# Mutations in a minibinder against a YHS domain-containing protein

A loop lysine, followed by a proline, a glycine and a histidine, marked one side of the binding site on the target, a YHS domain-containing protein from Verrucomicrobiaceae. The site also included an acidic loop and a short stretch running from two cysteines into a helix. All structures and binding changes were computed, and none was measured in the laboratory.

Target sequence: MNLPNQFRLLLSLLLALAPVQAEEPANPTCPIMTEDEADVEAKVSYQGHDIFFCCSPCVKQFKKEPDYYVALFQIMKSVPAVQAVKVPGDIHLLEQRFCPFSDKRLVGPASPSVEYKGVKVYFSKPGHLKTWEADPDKYAKEAYAKGLLPQLKGKI

Starting binder, 64 residues: FFYYFVYYIIYYFYYYYGVDYKKLQKAMRRFFRKIRRREREGKFGIEDLLDILEDFLFELFDLA

Predicted complex (target, then binder):
């Protein structure tokens, strides 16, 4: 009985059928939805450097204002591939980094916003505006207490 | 469990709308990871569930 040879052939076939280890993203975590793993298929090239996101909505968000987000990524040191890249223009980072209702997702100047006590408050989704408008003082106090709205210092 | 209800919705979208299976698996993994995080933080309510569900649907509908 040639069982050891049959077993070795079966193991070789099983190893050949095992998925080839896919490329790992250079940044293991999505730099916009910072609680999610990056996906090798959700990448965008910036000045010849690849940035990996978790999903298409984060790719779309980045593409609306890529210079802004790369400047922010450099401050946060979240994407090594673009750490040394020269970002064109004068980028003024918002004081606010995260959405008050999705507190691990970054926001930017093109994100949905409202004015509250003379400053802008930004959100990751248009639907958050409706939630905010139902009780702005309540949500501002809650988000400020979490450190999510530093632009409200001295105004609340 | 709520889990099986979500699987039914995902199966429905897969069967009737032809959503990519790999994309569906990734979206499901993220959905449950986000739920577990907010549960660990002690601030999990209906608003949190709806917000996470919306993220899940945005990932799927971005195929269209």
């Amino acid at each position: 009985m040639n069982l050891p040879n049959q077993f070795r052939l079966l193991l070789s076939l099983l190893l050949a059928l095992a998925p080839v280890q896919a490329e790992e993203p250079a940044n293991p975590t999505c730099p916009i939805m910072t609680e999610d793993e990056a996906d090798v298929e959700a990448k965008v090239s910036y000045q010849g450097h690849d940035i990996f996101f978790c999903c298409s909505p984060c790719v779309k968000q980045f593409k609306k204002e890529p210079d802004y987000y790369v400047a922010l990524f450099q401050i946060m040191k979240s994407v090594p591939a673009v750490q040394a890249v020269k970002v064109p223009g004068d980028i003024h980072l918002l004081e606010q980094r995260f959405c008050p209702f999705s507190d691990k997702r970054l926001v930017g100047p093109a994100s949905p916003s409202v004015e509250y006590k003379g400053v802008k408050v930004y959100f990751s989704k248009p639907g958050h505006l409706k939630t905010w408008e139902a009780d702005p003082d309540k949500y501002a106090k809650e988000a400020y207490a979490k450190g999510l709205l530093p632009q409200l210092k001295g105004k609340i | 469990f709520f889990y099986y209800f979500v699987y039914y919705i995902i199966y429905y979208f897969y069967y009737y709308y032809g959503v990519d299976y790999k994309k569906l698996q990734k979206a499901m993994r993220r959905f449950f990871r986000k739920i577990r995080r907010r549960e660990r933080e002690g601030k999990f309510g209906i608003e949190d569930l709806l917000d996470i569900l919306e993220d899940f649907l945005f990932e799927l509908f971005d195929l269209a």

In the starting model, basic residues on binder helix 2 faced the target's E35, D36, E37 and D39. On binder helix 3, D51, E54 and D55 surrounded the target's K125. Each variant was built from and compared with the reference, the best design up to that point. All mutations were in the binder.

(1) With K34R, predicted binding held steady. On helix 2, arginine kept the lysine's salt bridge to the target's D36 and its packing against M33, although packing against E35 was lost. The two basic side chains appeared interchangeable here, and the starting design remained the reference.

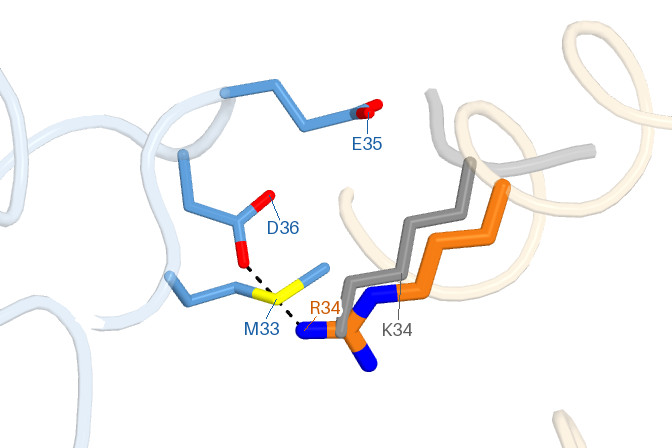
K34R beside the target's M33, E35 and D36, with the old side chain in gray, the new one in orange and target residues in blue. The close-ups each come from a single predicted structure, whose polar contacts are dashed; the text counts only contacts that most of the models share.

(2) Following G45S, predicted affinity was maintained. Neither glycine nor serine at this loop position made a stable contact with the target. The binder's K43 no longer lay near the target's like-charged K146, but this brought no evident benefit, and the mutation was not kept.

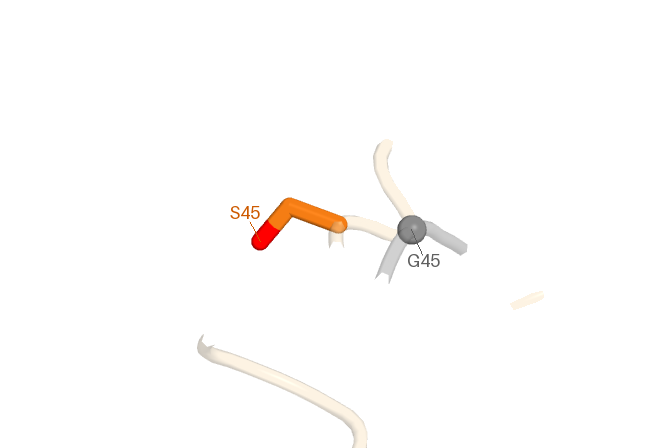
G45S, with no target residue close enough to be drawn.

(3) When K22R+K43G+D51E+D55K was introduced, predicted binding went down. The variant could not be placed reliably on the target. In the reference, K22 had no stable contact and K43 lay near the target's K146, while D51 and D55 both formed salt bridges with its K125. Reversing the charge at position 55 would set one lysine against another, a plausible but unisolated cause. The reference stood.

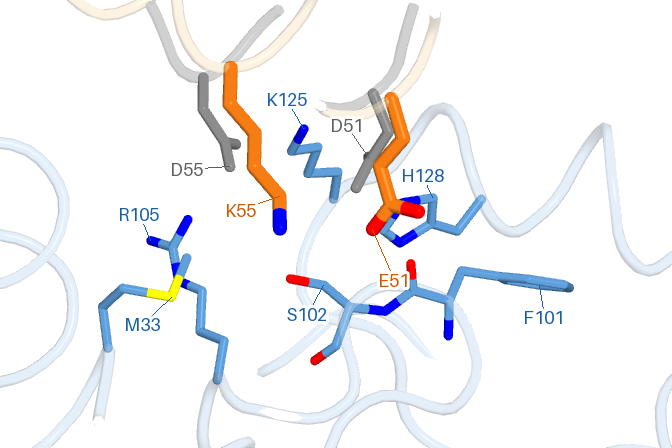
D51E and D55K, overlaid on the earlier pose, with the target's R105, K125 and H128.

(4) D51T+F58Y left the binder's predicted hold looser, and the variant was discarded. Its binding mode was uncertain. D51 had paired with the target's K125 and hydrogen-bonded to H128, and a neutral threonine could not supply that salt bridge. Tyrosine also enlarged a helix 3 ring that had only grazed the target's P57. Either mutation could have contributed.

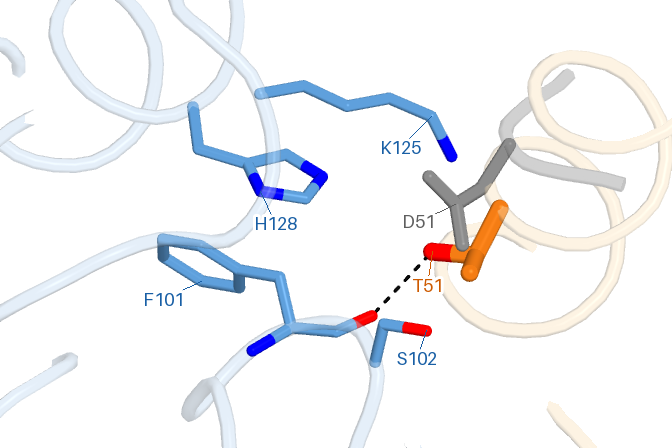
D51T near the target's F101, S102, K125 and H128.

(5) F58I stabilized the modelled complex. Where phenylalanine had scarcely reached the target's P57, isoleucine packed against both P57 and K125. The binder shifted, so that its E54 hydrogen-bonded to the backbone of the target's G127 and its D55 gained a salt bridge to R105, while helix 2 gave up some packing on the acidic loop. The smaller, branched side chain probably let helix 3 seat more closely. This variant became the reference.

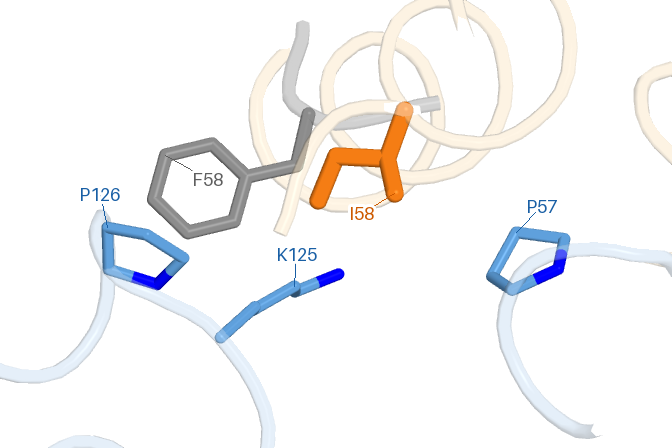
F58I with the target's P57, K125 and P126.

(6) With Y4F+E54I+D55Y, predicted binding worsened. No dependable arrangement of the complex emerged. Y4, on helix 1, had been free of stable contacts, but E54 and D55 had both packed against the target's K125, with E54 bonded to the G127 backbone and D55 paired with R105 and K125. Removing two carboxylates from this basic patch was the likeliest explanation. None of the mutations was kept.

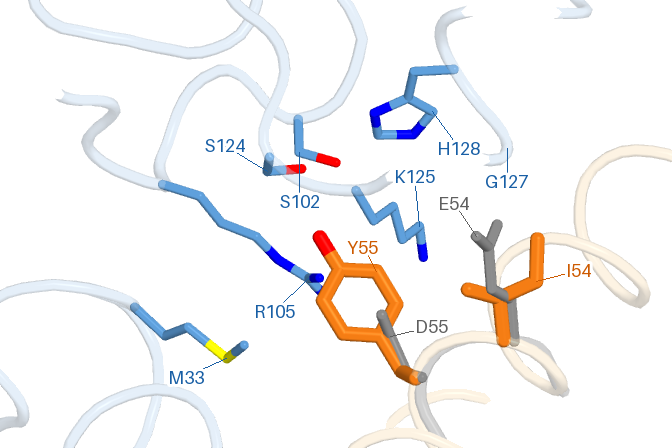
E54I and D55Y, overlaid on the earlier pose, with the target's R105, K125, G127 and H128.

(7) Following Y7F+R37N+E54W, predicted affinity decreased sharply. The new contacts could not be determined with confidence. Y7 had only brushed the target's L11, whereas R37 had formed salt bridges with its E35 and D36, and E54 had engaged K125 and G127. The variant thus removed a charge from each contacting helix and put a bulky indole at a polar position, which may together account for the loss. It was rejected.

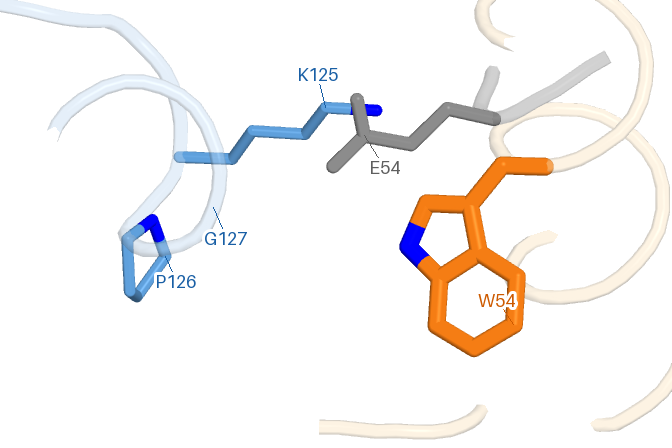
E54W beside the target's K125, P126 and G127.

(8) When K22M+Q25V+K26P was introduced, predicted binding fell steeply, and the reference was retained. The binder had no well-defined position on the target. Q25 had made no stable contact, but K22 had paired with the target's E41, and K26 with its D39 and E41. Both positive charges were removed, and proline, which lacks a backbone amide hydrogen, may also have distorted helix 2.

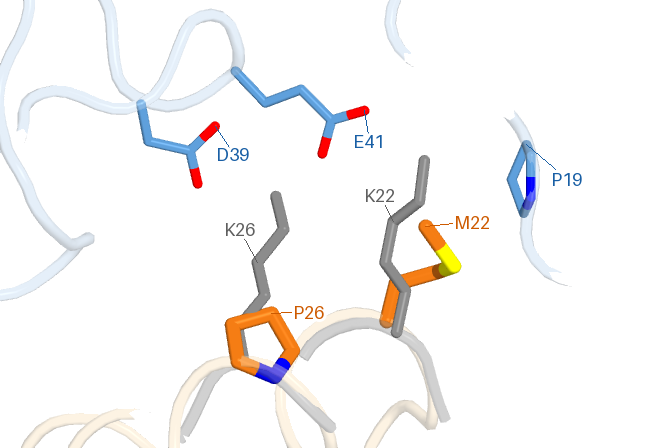
K22M and K26P, overlaid on the earlier pose, with the target's P19, D39 and E41.

(9) Y11K+R33K+D62T left the predicted hold much tighter. K33 formed a salt bridge with the target's E37, where arginine had only grazed D36. Near the end of helix 3, D62 had hydrogen-bonded to the target's S56 and K60, whereas T62 packed against S56, P57 and K60 and made a backbone hydrogen bond with S56. The binder's A64 also came to rest on the target's S56 and V59. Threonine's methyl group plausibly suited this partly nonpolar surface, although its share of the gain was not isolated. Position 11 had no stable contact before or after. All three mutations were carried forward.

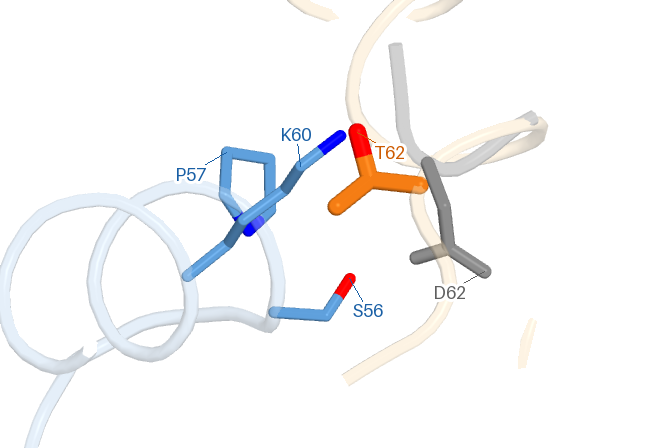
D62T with the target's S56, P57 and K60.

(10) R30Y+K34M+E59K+L63I strongly destabilized the modelled complex. The prediction did not settle on a trustworthy binding mode. R30 had packed against the target's C54 and C55, and E59 against its C55 and P57, while K34 had lain near R105 and L63 had scarcely reached K60. Replacing both residues that covered the cysteines, while making helix 2 less basic, may have been responsible. The variant was set aside.

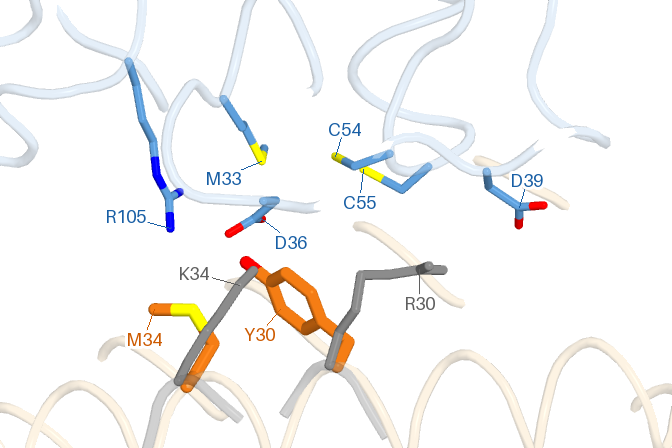
R30Y and K34M, overlaid on the earlier pose, with the target's D36, D39, C54, C55 and R105.

(11) With K26L+D55I, predicted binding worsened markedly. L26 only skimmed the target's D39 and E41, with which lysine had formed salt bridges. I55 packed against the target's M33, C55 and P57 in place of the aspartate's pairing with R105 and K125. The binder shifted, and its R29 and R30 picked up the target's D39, but K22 lost its salt bridge. These new contacts apparently could not make up for the original charge pairs, and the reference was unchanged.

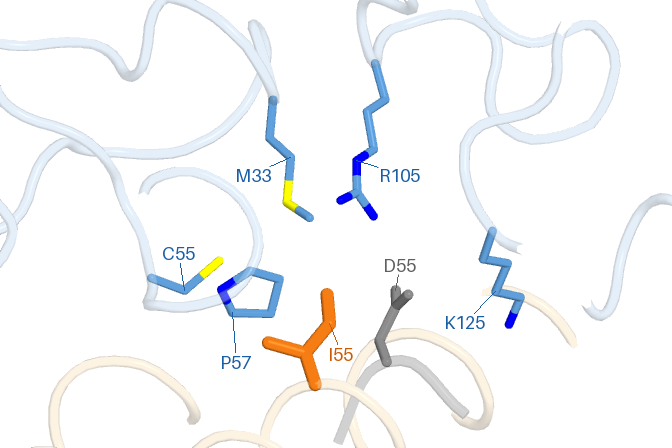
D55I with the target's M33, C55, P57, R105 and K125.

(12) Following K34P+E59Q, predicted affinity decreased greatly, and neither mutation was kept. The modelled orientation was too uncertain to interpret. K34 had been near the target's R105, and E59 had packed against its C55 and P57. A proline within helix 2 seemed more disruptive than exchanging an acid for its amide, but the two effects were not separated.

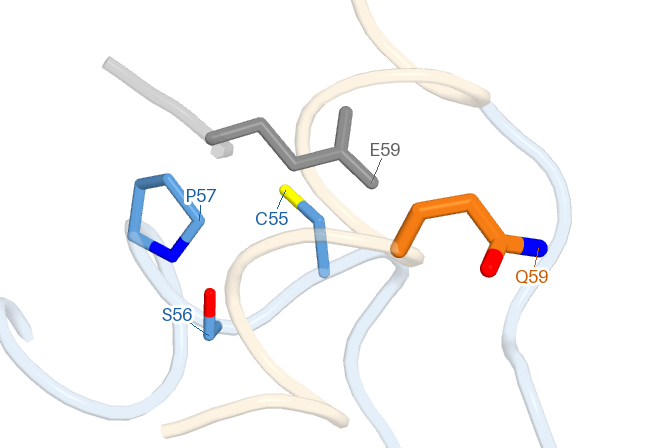
E59Q, overlaid on the earlier pose, with the target's C55, S56 and P57.

(13) When K11Y+M28R+K34R was introduced, predicted binding went up. R34 formed a salt bridge with the target's D36 while remaining near R105, and the binder's R37 gained a hydrogen bond to the backbone of E35. Some packing by the binder's E59 and A64 was lost. Positions 11 and 28 had no stable contacts. K34R had been neutral in variant 1, where lysine already reached D36, so it may have helped here by restoring that pair, though the other mutations could also have contributed. This became the reference, with tyrosine back at position 11.

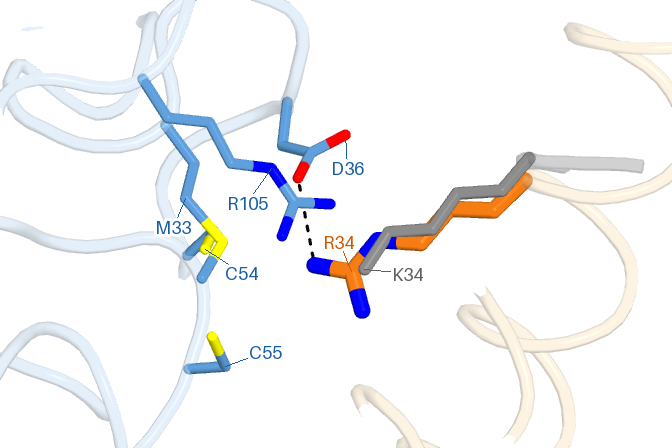
K34R with the target's M33, D36, C54, C55 and R105.

(14) K26R+D51E+I58W+T62L left the predicted hold far looser. R26, E51 and L62 largely preserved the contacts of the residues they replaced. W58 still packed against the target's P57 but no longer against K125. The binder's E54 lost its hydrogen bond to the target's G127 while gaining a salt bridge to K125, and D55 stopped packing on that lysine. Four larger side chains may have unseated the binder, consistent with the earlier benefit of a smaller residue at position 58, but the contacts did not explain the size of the loss. The variant was dropped.

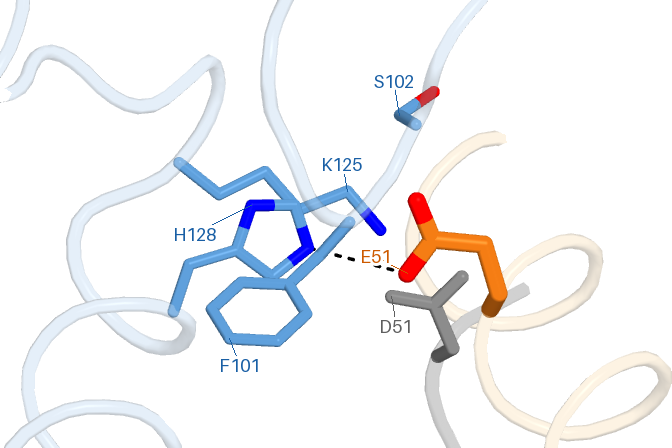
D51E near the target's F101, S102, K125 and H128.

(15) F2I+I9L+K22R+Q25M stabilized the modelled complex, and all four mutations were kept. R22 formed a salt bridge with the target's E41, which K22 only just reached in the current reference. The other three positions made no stable contact before or after. Arginine's longer reach offered a plausible explanation, but K22R was never tested alone, and it had not rescued variant 3.

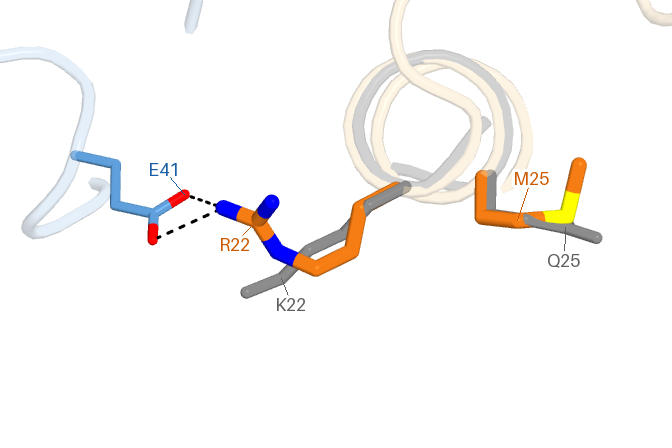
K22R and Q25M with the target's E41.

(16) With F1N+Y21F, predicted binding improved. Neither the N-terminal residue nor position 21 on helix 2 made a stable contact with the target in either design, so the contacts did not account for the gain. An effect on the binder's own fold was possible. This variant became the reference.

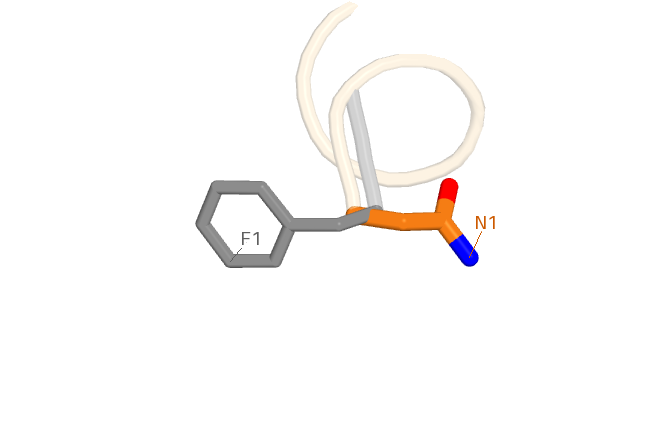
F1N, with no target residue close enough to be drawn.

(17) Following Y8A+R30H+I35Y, predicted affinity decreased. R30 had paired with the target's D39, hydrogen-bonded to the C54 backbone and packed against C55, whereas H30 scarcely reached the two cysteines. The binder's K26 and R37 also lost contacts with the acidic loop, although A64 regained some packing. Positions 8 and 35 had no stable target contact, which pointed to the shorter, mostly neutral histidine as the probable cause. The reference was retained.

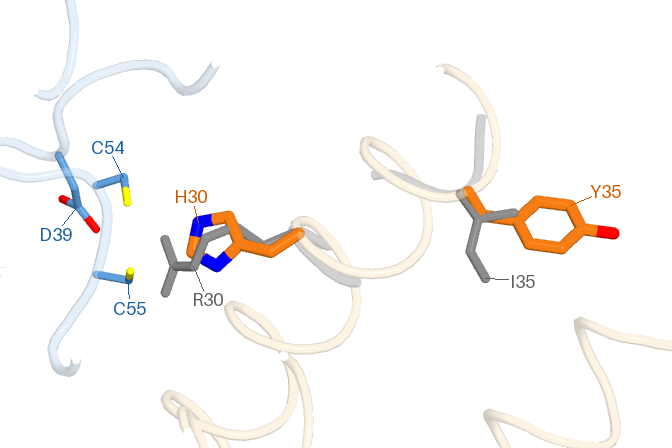
R30H and I35Y with the target's D39, C54 and C55.

Variant 16 was the best design overall. Its predicted binding was far stronger than that of the starting binder, and its interface was modelled with confidence.

Final binder: NIYYFVYYLIYYFYYYYGVDFRKLMKARRRFFKRIRRREREGKFGIEDLLDILEDFLIELFTLA

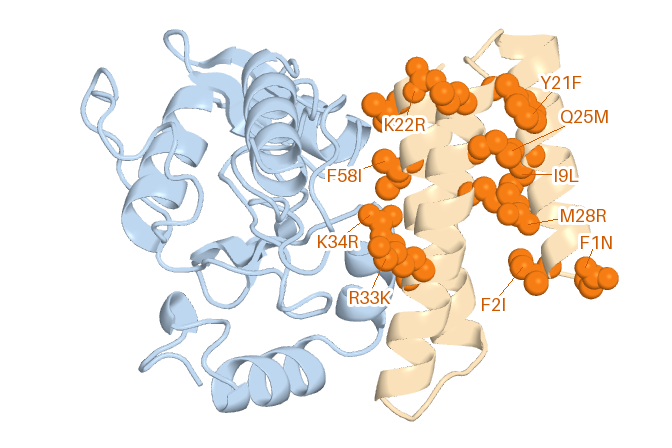
The final complex, with the target in pale blue, the binder in pale orange and side chains that differ from the start as orange spheres.

The predictions favored a binder with a basic helix 2 and a largely acidic face on helix 3, although most mutations were tested only in groups. Helix 2 called for long, positively charged side chains. Its R22, K26, R30, K33, R34 and R37 formed salt bridges along the target's acidic loop from E35 to E41, and R30 also reached C54 and C55. Helix 3 called for carboxylates at positions 51, 54 and 55, gathered around the target's K125 and extending to H128, G127 and R105, respectively.

Around the target's P57, the models favored compact, branched residues at binder positions 58 and 62, with E59 packing alongside. Isoleucine in place of phenylalanine at 58 was the only gain traced to a single mutation. Variants were predicted to bind less well when they neutralized or reversed the contacting charges, put proline into helix 2, or placed large aromatic residues at positions 30, 54, 55 or 58.